# Reshaping a minibinder for a CCHC-type domain-containing protein

Here is our target, a CCHC-type domain-containing protein from the fungal family Mycenaceae: MVQFIAALGGECVYRPRRVELIAEMVPVEARIEEAGTWRAVETDSGIAKGGISGARWVKAVERRTAGQKVAHLKIEFANAAAANHAIDSGVFIQGKSIRVRKSDDEPRRCAKCQSYDGHLAHACHSTVDVCGRCTATHRTGDCMTSEADFRCAICKVSGHGAVSRECPAFHKQQQRRRTRNPTTGYRYIPTDDPRTWATDALAPAQRDERPEMGG

And here is the starting design, a minibinder of 92 residues: SSERDEEIARLLEAALRSPSLTQFFLMMLRRAYEALGKDNDDPVIIHLPFPDPDSPDPSDVDFHTFVVKDRAQKEAARAATRELIEELEAQQ

Modelled complex:
Amino acid sequence: MVQFIAALGGECVYRPRRVELIAEMVPVEARIEEAGTWRAVETDSGIAKGGISGARWVKAVERRTAGQKVAHLKIEFANAAAANHAIDSGVFIQGKSIRVRKSDDEPRRCAKCQSYDGHLAHACHSTVDVCGRCTATHRTGDCMTSEADFRCAICKVSGHGAVSRECPAFHKQQQRRRTRNPTTGYRYIPTDDPRTWATDALAPAQRDERPEMGG
Amino acid sequence: SSERDEEIARLLEAALRSPSLTQFFLMMLRRAYEALGKDNDDPVIIHLPFPDPDSPDPSDVDFHTFVVKDRAQKEAARAATRELIEELEAQQ
């Protein structure tokens, strides 16, 4: 055993101190800052007392559209058992059954220059926009190009845009992030319970749609 | 080698008394073995599931992460991983 550990060289322990999950489409009227809210949610959802530590909105309240009724919420759980119960059964907030899932820790791509080098549009040094669909000098959201003329700014080929989830550069970056996170690919937070890491517990197929980048 | 390597080895020995955690560990060792065998210069990141001795919840898993950087280290790590897989499979 000691020789096996030594053969692996230097060690870096990865252990999430807090378990954060995404609660989908939570009513914006929820009083998420009040501790009593989470005590009620625990009771209503069959989660042990103290299993929810708190929450924050995924997007700032100032960025909501007028008349928005629901928003995504990040909920912090005290342990894997509480989190896994929430993934399996959902939670009840404001009398509504809320689906809970792990965050999609997806690669961040600059919306201005399409690079995966770690910056986003607000910190981009480029003086021009590069379209994520056709590589022309306009914002991706303004693109009028047909799919037949798509070109990837990263791969330097025709046939897809940088925005595509089928882009090889996206897959490479996603694999790098998944490799660095020991819980990637599992529906649940892994524990000693085989139901949390056996093959039939793996995450369901993802939608072929890129999440918004740049916050 | 350090006292830390011996401490981690003791945690691993304790973990392998659990049949379910041994199965999880074997699955991760097999993945590590495959990754260490790839012909490239990229570092290999290995995650191994251990019991968390400081957690009040006995079901909690503490992942120990190792970064195996160069070809000589990869070859040594791969050989050690294979030996451990064979030892654990023989105990099953």

Let me take you around the site. The target's M1, V2, F4, I5 and L8 formed a greasy patch that met all three binder helices. Next to it, the target strand from C12 to R15 paired with the binder's second strand. Further target residues, between T179 and W197, met the binder's strands and second helix.

Bear in mind that every structure and binding effect here was predicted by computer, and none was measured. A script chose the substitutions and made each variant from the best design so far, which I'll call the baseline.

## 1. A77I

We begin in the binder's third helix, where A77 only grazed the target's A7 and L8. The predicted affinity conferred by A77I trailed that of the baseline. Isoleucine did settle against both residues, but the binder's first helix lost contacts with target M1 and V2. Perhaps the extra bulk nudged the helices out of position.

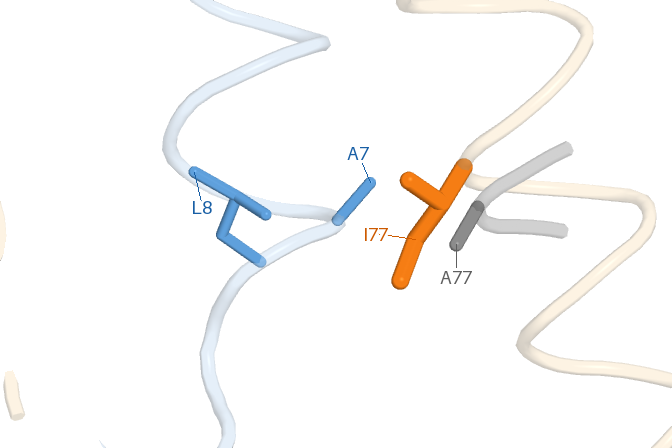
A77I beside target A7 and L8, with the old side chain gray, the new one orange and the target's residues blue. Each close-up shows one of several predicted models, with close polar atoms joined by dashes; only those that persist from model to model count as bonds in the text.

## 2. F24K

In the binder's second helix, F24 rested against the target's P190 and W197. After F24K, the computed affinity was far lower, and the binder could not be placed reliably. A flexible, charged lysine was presumably a poor partner for those two largely nonpolar rings.

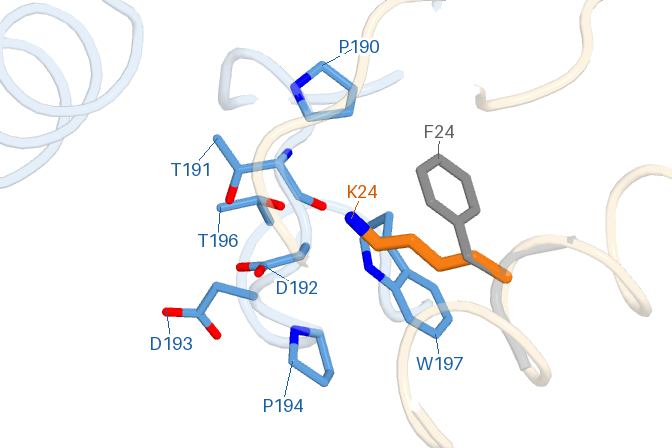
F24K laid onto the baseline's pose, near target P190, P194 and W197.

## 3. H47T

Now to the binder's first strand, where H47 hydrogen-bonded to the backbone of target T179 and leaned on P182. Of the baseline and the H47T variant, the better predicted binder was the baseline, by far. No dependable complex emerged, but threonine may have been too short to do either job.

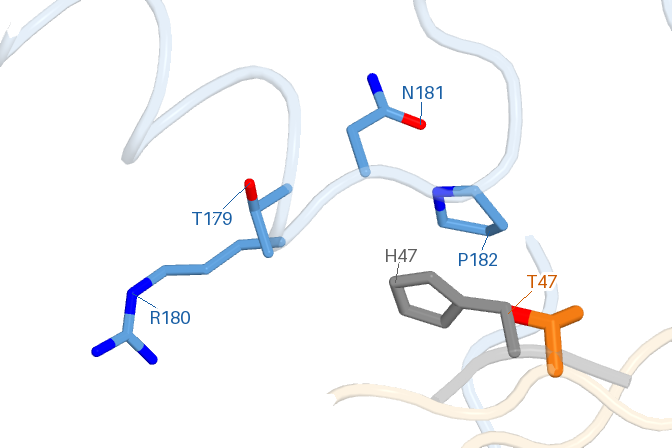
H47T superimposed on the baseline's pose, with target T179 through P182.

## 4. V61L

V61, on the binder's second strand, touched the target's T191. Following V61L, the target was expected to be bound about as well as before. Leucine kept T191 and reached P190 too, apparently to little benefit, and valine stayed.

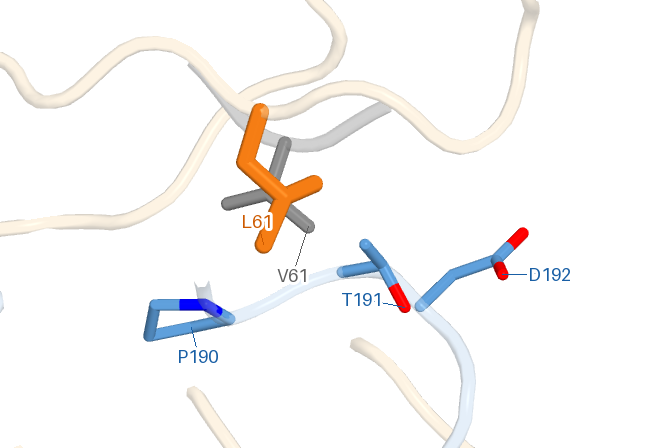
V61L with target P190, T191 and D192.

## 5. R4Y+T65M

Here, two things changed. The binder's R4, in the first helix, had formed a salt bridge with target E11, while its T65, on the second strand, touched and hydrogen-bonded to target C12. With R4Y+T65M, the design ended up binding worse in the prediction.

Y4 met target C12, and M65 paired its backbone with target V13 and lay against R15, suggesting that the strands had slipped. The lost polar side-chain interactions may have mattered, but we cannot separate the two substitutions.

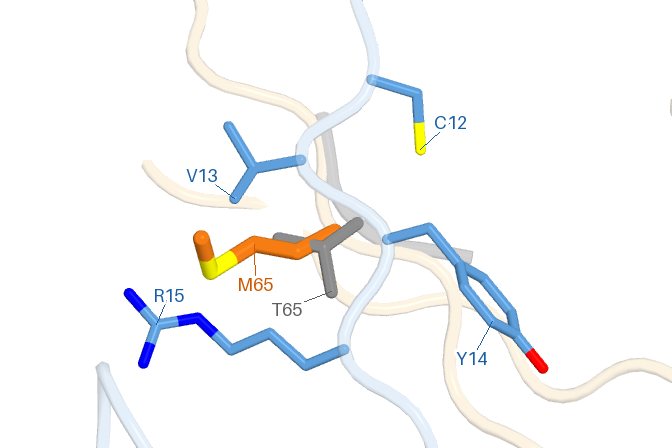
T65M alongside target C12 through R15.

## 6. I8Y+H64T

The binder's I8, in the first helix, sat against target I5. Its H64, on the second strand, hydrogen-bonded to target E11 and touched V13. The modelled affinity conferred by I8Y+H64T fell far below the baseline's, with no trustworthy arrangement to inspect. Crowding by tyrosine, loss of the histidine's contacts, or both could have been responsible.

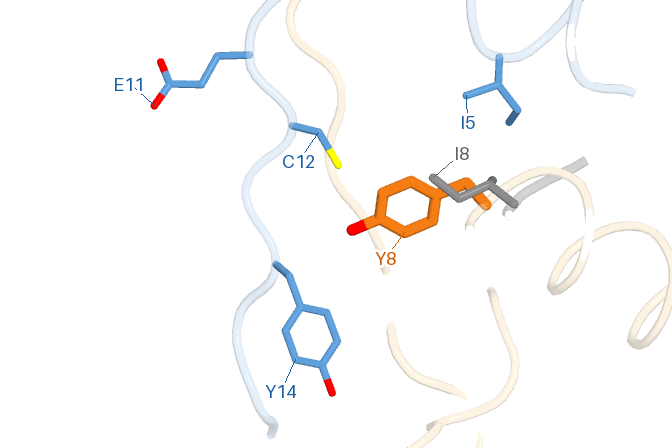
I8Y with target I5, E11, C12 and Y14.

## 7. H47I

Back to the binder's H47, with its hold on target T179 and P182. After H47I, the predicted affinity was lower. Isoleucine still touched P182, but its side chain could not hydrogen-bond to T179. The drop was milder than with threonine, which suggests that nonpolar bulk did part of the histidine's job.

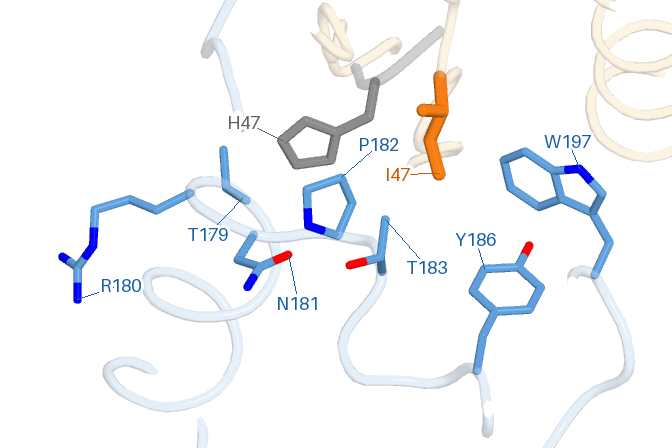
H47I among target residues including T179, P182 and Y186.

## 8. V61S

What about serine in place of the binder's V61, the strand residue against target T191? Between the baseline and the V61S variant, the baseline was computed to bind better. Serine merely brushed target R17, the binder shifted, and its F24 came away from target P190 and W197. Since leucine was tolerated, a hydrophobic side chain here probably helped keep the binder seated.

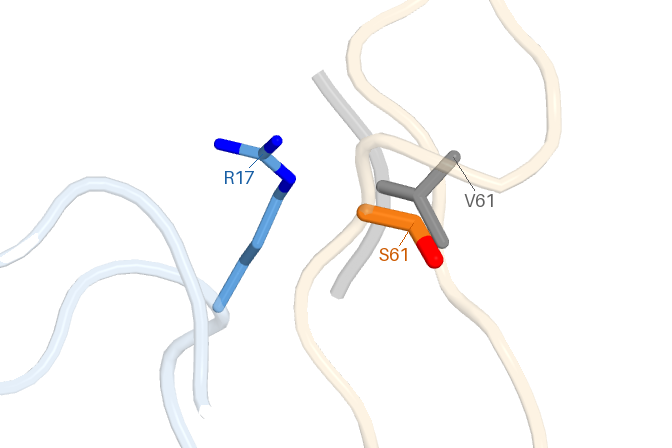
V61S near target R17, with the old binder laid onto the new pose.

## 9. I8K

This variant changed only I8, the binder's first-helix contact with target I5. Following I8K, the target was predicted to be held about as well as by the baseline. Lysine kept the I5 contact and added a salt bridge to target E11, while the binder's F66 lost touch with I5. Gain and loss may have cancelled, and the starting design remained the baseline.

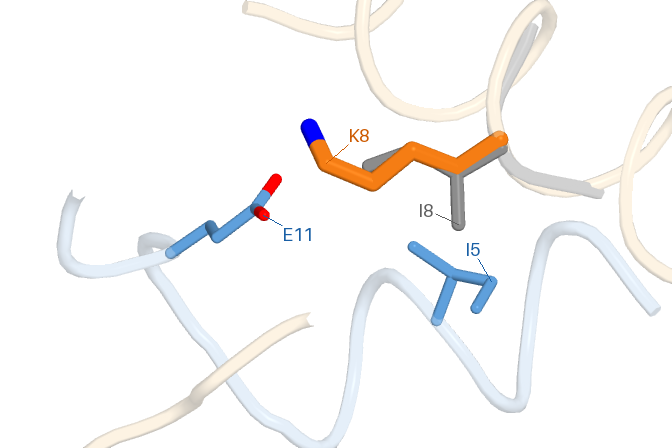
I8K beside target I5 and E11.

## 10. L11F

L11, also in the binder's first helix, had no consistent contact with the target. With L11F, the design ended up binding better in the calculation, and it became the baseline.

Phenylalanine made no consistent contact either. Elsewhere, the binder's L12 moved from target F4 to I5, its L21 reached target D192, and its H64 lost the hydrogen bond to target E11. Repacking within the binder is conceivable, but the contacts don't explain the gain.

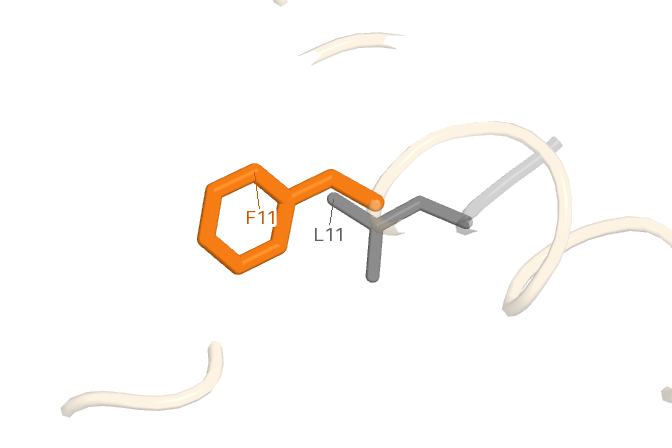
L11F, with no target residue close enough to be drawn.

## 11. A76K

In the binder's third helix, A76 lay just within reach of target A7. The predicted affinity conferred by A76K exceeded that of the baseline, so it was carried forward with L11F. Lysine also scarcely met A7, and no other contacts changed. It generally suits an exposed helix surface, but the interface offered no explanation.

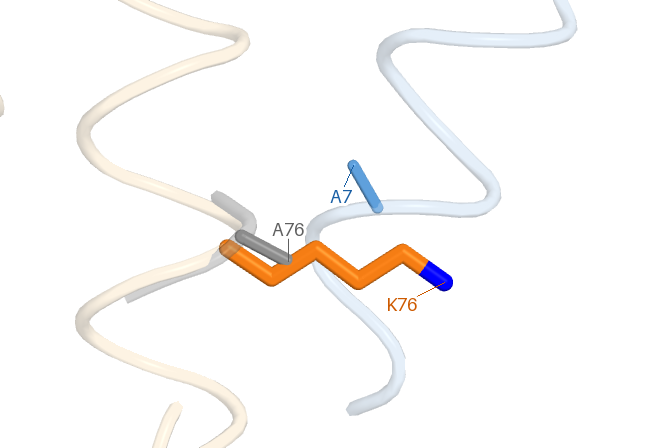
A76K next to target A7.

## 12. F24L

We return to the binder's F24, against target P190 and W197, this time with a hydrophobic replacement. After F24L, the modelled affinity was far lower, and the binder's position was uncertain. Taken with lysine, this suggests that being greasy was not enough, and that the size or flat face of the ring mattered.

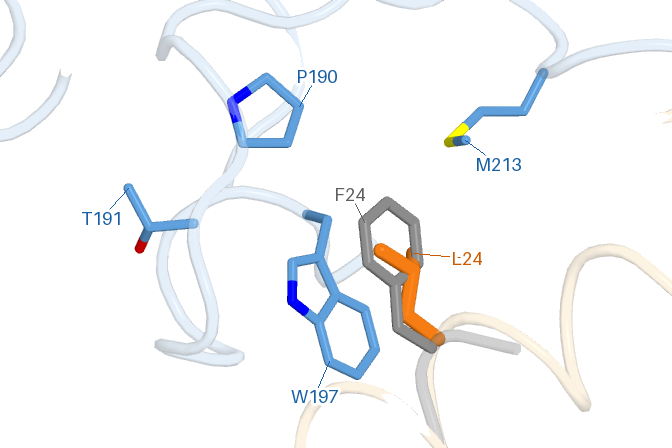
F24L overlaid on the baseline's pose, with target P190, T191, W197 and M213.

## 13. F24L+L84M

The same substitution now came with one at L84, in the binder's third helix, which touched target M1 and F4. Of the two designs, the baseline was by far the better predicted binder.

This time we have contacts to examine. M84 kept both of leucine's partners, whereas L24 kept target W197 but lost P190. Because F24L alone had caused a large drop, it was the likely cause here too.

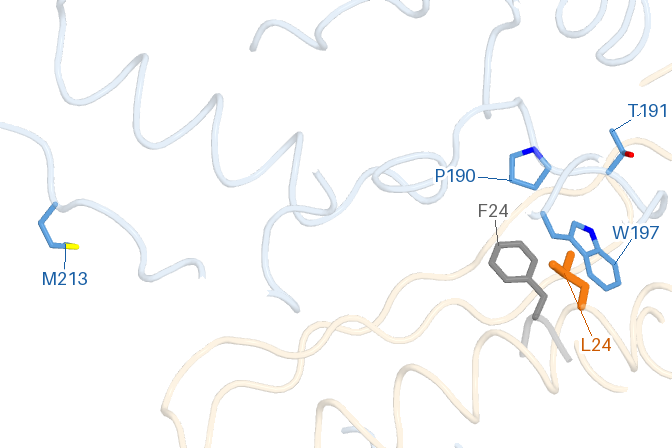
F24L in the double variant, with target P190, T191, W197 and M213.

## 14. I45F+D62A

On the binder's first strand, I45 touched target T179. On its second, D62, originally a partner of target R15, by now touched and hydrogen-bonded to Y14. Following I45F+D62A, the target was expected to be bound better, and both substitutions joined the baseline.

F45 spanned target T179 and R180, and A62 fitted against target Y14 and P16. The binder's D52 also gained hydrogen bonds to target Y14 and the backbone of R17. The ring may have added useful surface, and removing a negative charge may have let the binder's acidic loop approach. Neither substitution was tried alone, so the credit belongs to the pair.

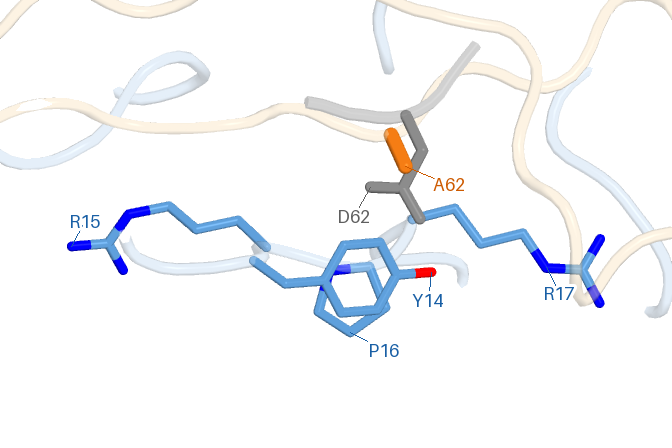
D62A with target Y14 through R17.

## 15. T65W

In this baseline, the binder's T65 paired its backbone with target V13 and hydrogen-bonded to R15. As for T65W, the design ended up with far worse predicted binding. Tryptophan only skimmed target E11 through Y14, both hydrogen bonds vanished, and the binder's F45 and H47 lost their contacts with target T179. Such a large side chain probably pried the paired strands apart.

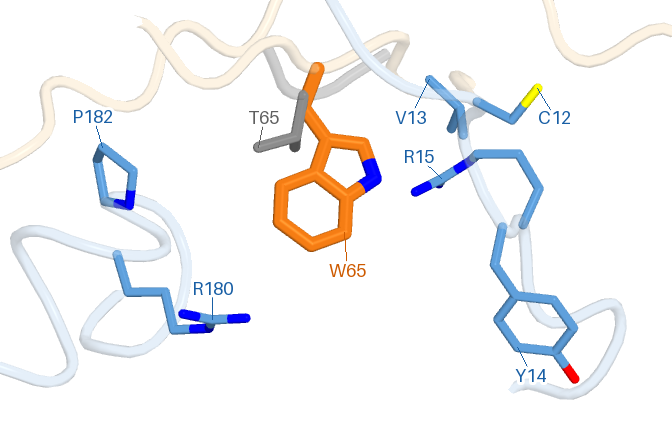
T65W with target C12 through R15, R180 and P182.

## 16. F63G

F63, on the same binder strand, had two roles: its backbone paired with target R15, and its ring lay against target P182, T183 and P190. The computed affinity conferred by F63G trailed the baseline's by a wide margin, and no convincing complex was found. Glycine removed the ring and likely loosened the strand as well.

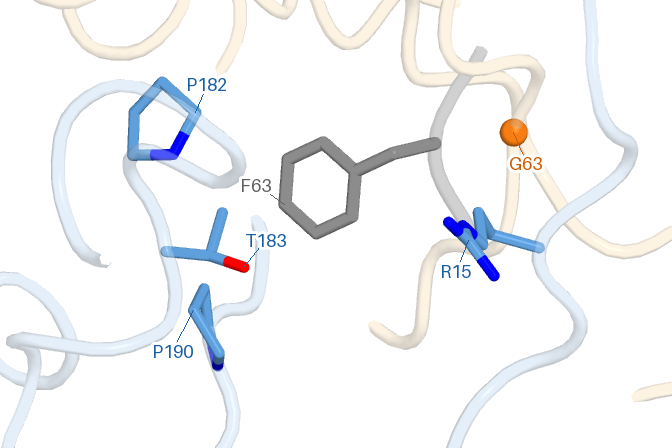
F63G with target R15, P182, T183 and P190.

## 17. I46N+F66Y

The binder's I46, on the first strand, touched target L8, and its F66, on the second, touched target I5, L8 and C12. After I46N+F66Y, the predicted affinity was far lower, and the binding geometry was unresolved. Both substitutions brought polar groups to a greasy surface, where burying them was probably costly, though either could have dominated.

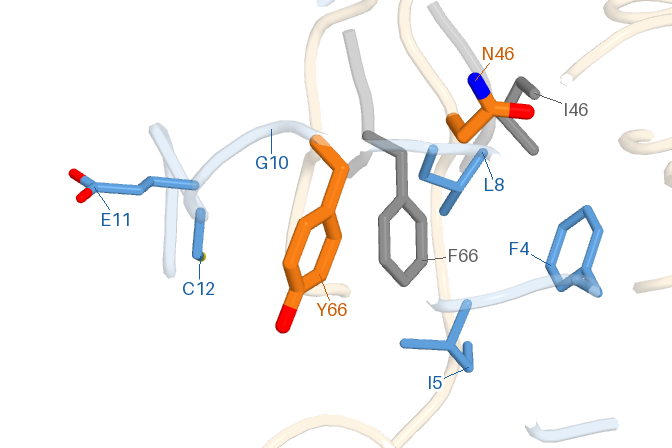
I46N+F66Y with target residues including F4, I5, L8 and C12.

## What this target wants from a binder

The best design carried L11F+I45F+D62A+A76K and was predicted to bind far better than the start, through a confidently modelled interface.

Here is its sequence: SSERDEEIARFLEAALRSPSLTQFFLMMLRRAYEALGKDNDDPVFIHLPFPDPDSPDPSDVAFHTFVVKDRAQKEKARAATRELIEELEAQQ

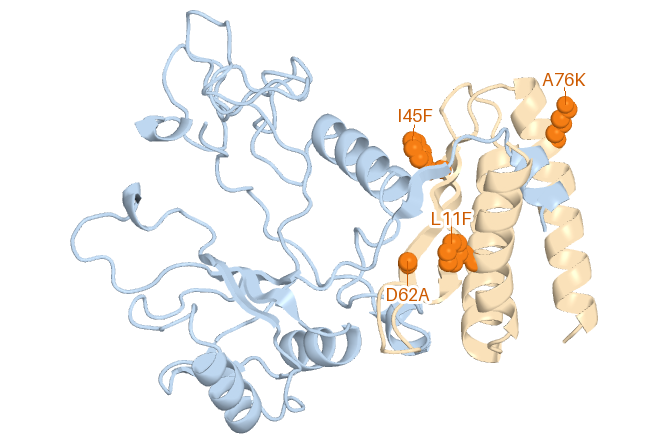
The whole final complex, with the target pale blue, the binder pale orange and the side chains that differ from the start as orange spheres.

So what should you take home? The predictions favor aromatic rings at binder positions 24 and 63, against the target's prolines and, for position 24, W197. They favor histidine at 47, which both packs and hydrogen-bonds. Along the binder's pairing strand, they favor valine or leucine at 61 and a compact threonine at 65. On the weaker evidence of paired substitutions, they also favor phenylalanine at 45 with alanine at 62, and nonpolar side chains at 46 and 66 over target L8. Phenylalanine at 11 and lysine at 76 helped with little or no direct contact, so look beyond the interface too.

They argue against replacing the rings at 24 and 63, shrinking 61 to a polar residue, or adding bulk at 65 and 77. And be wary of a new contact for its own sake: the added packing at 61 and the salt bridge at 8 both left predicted binding about where it was.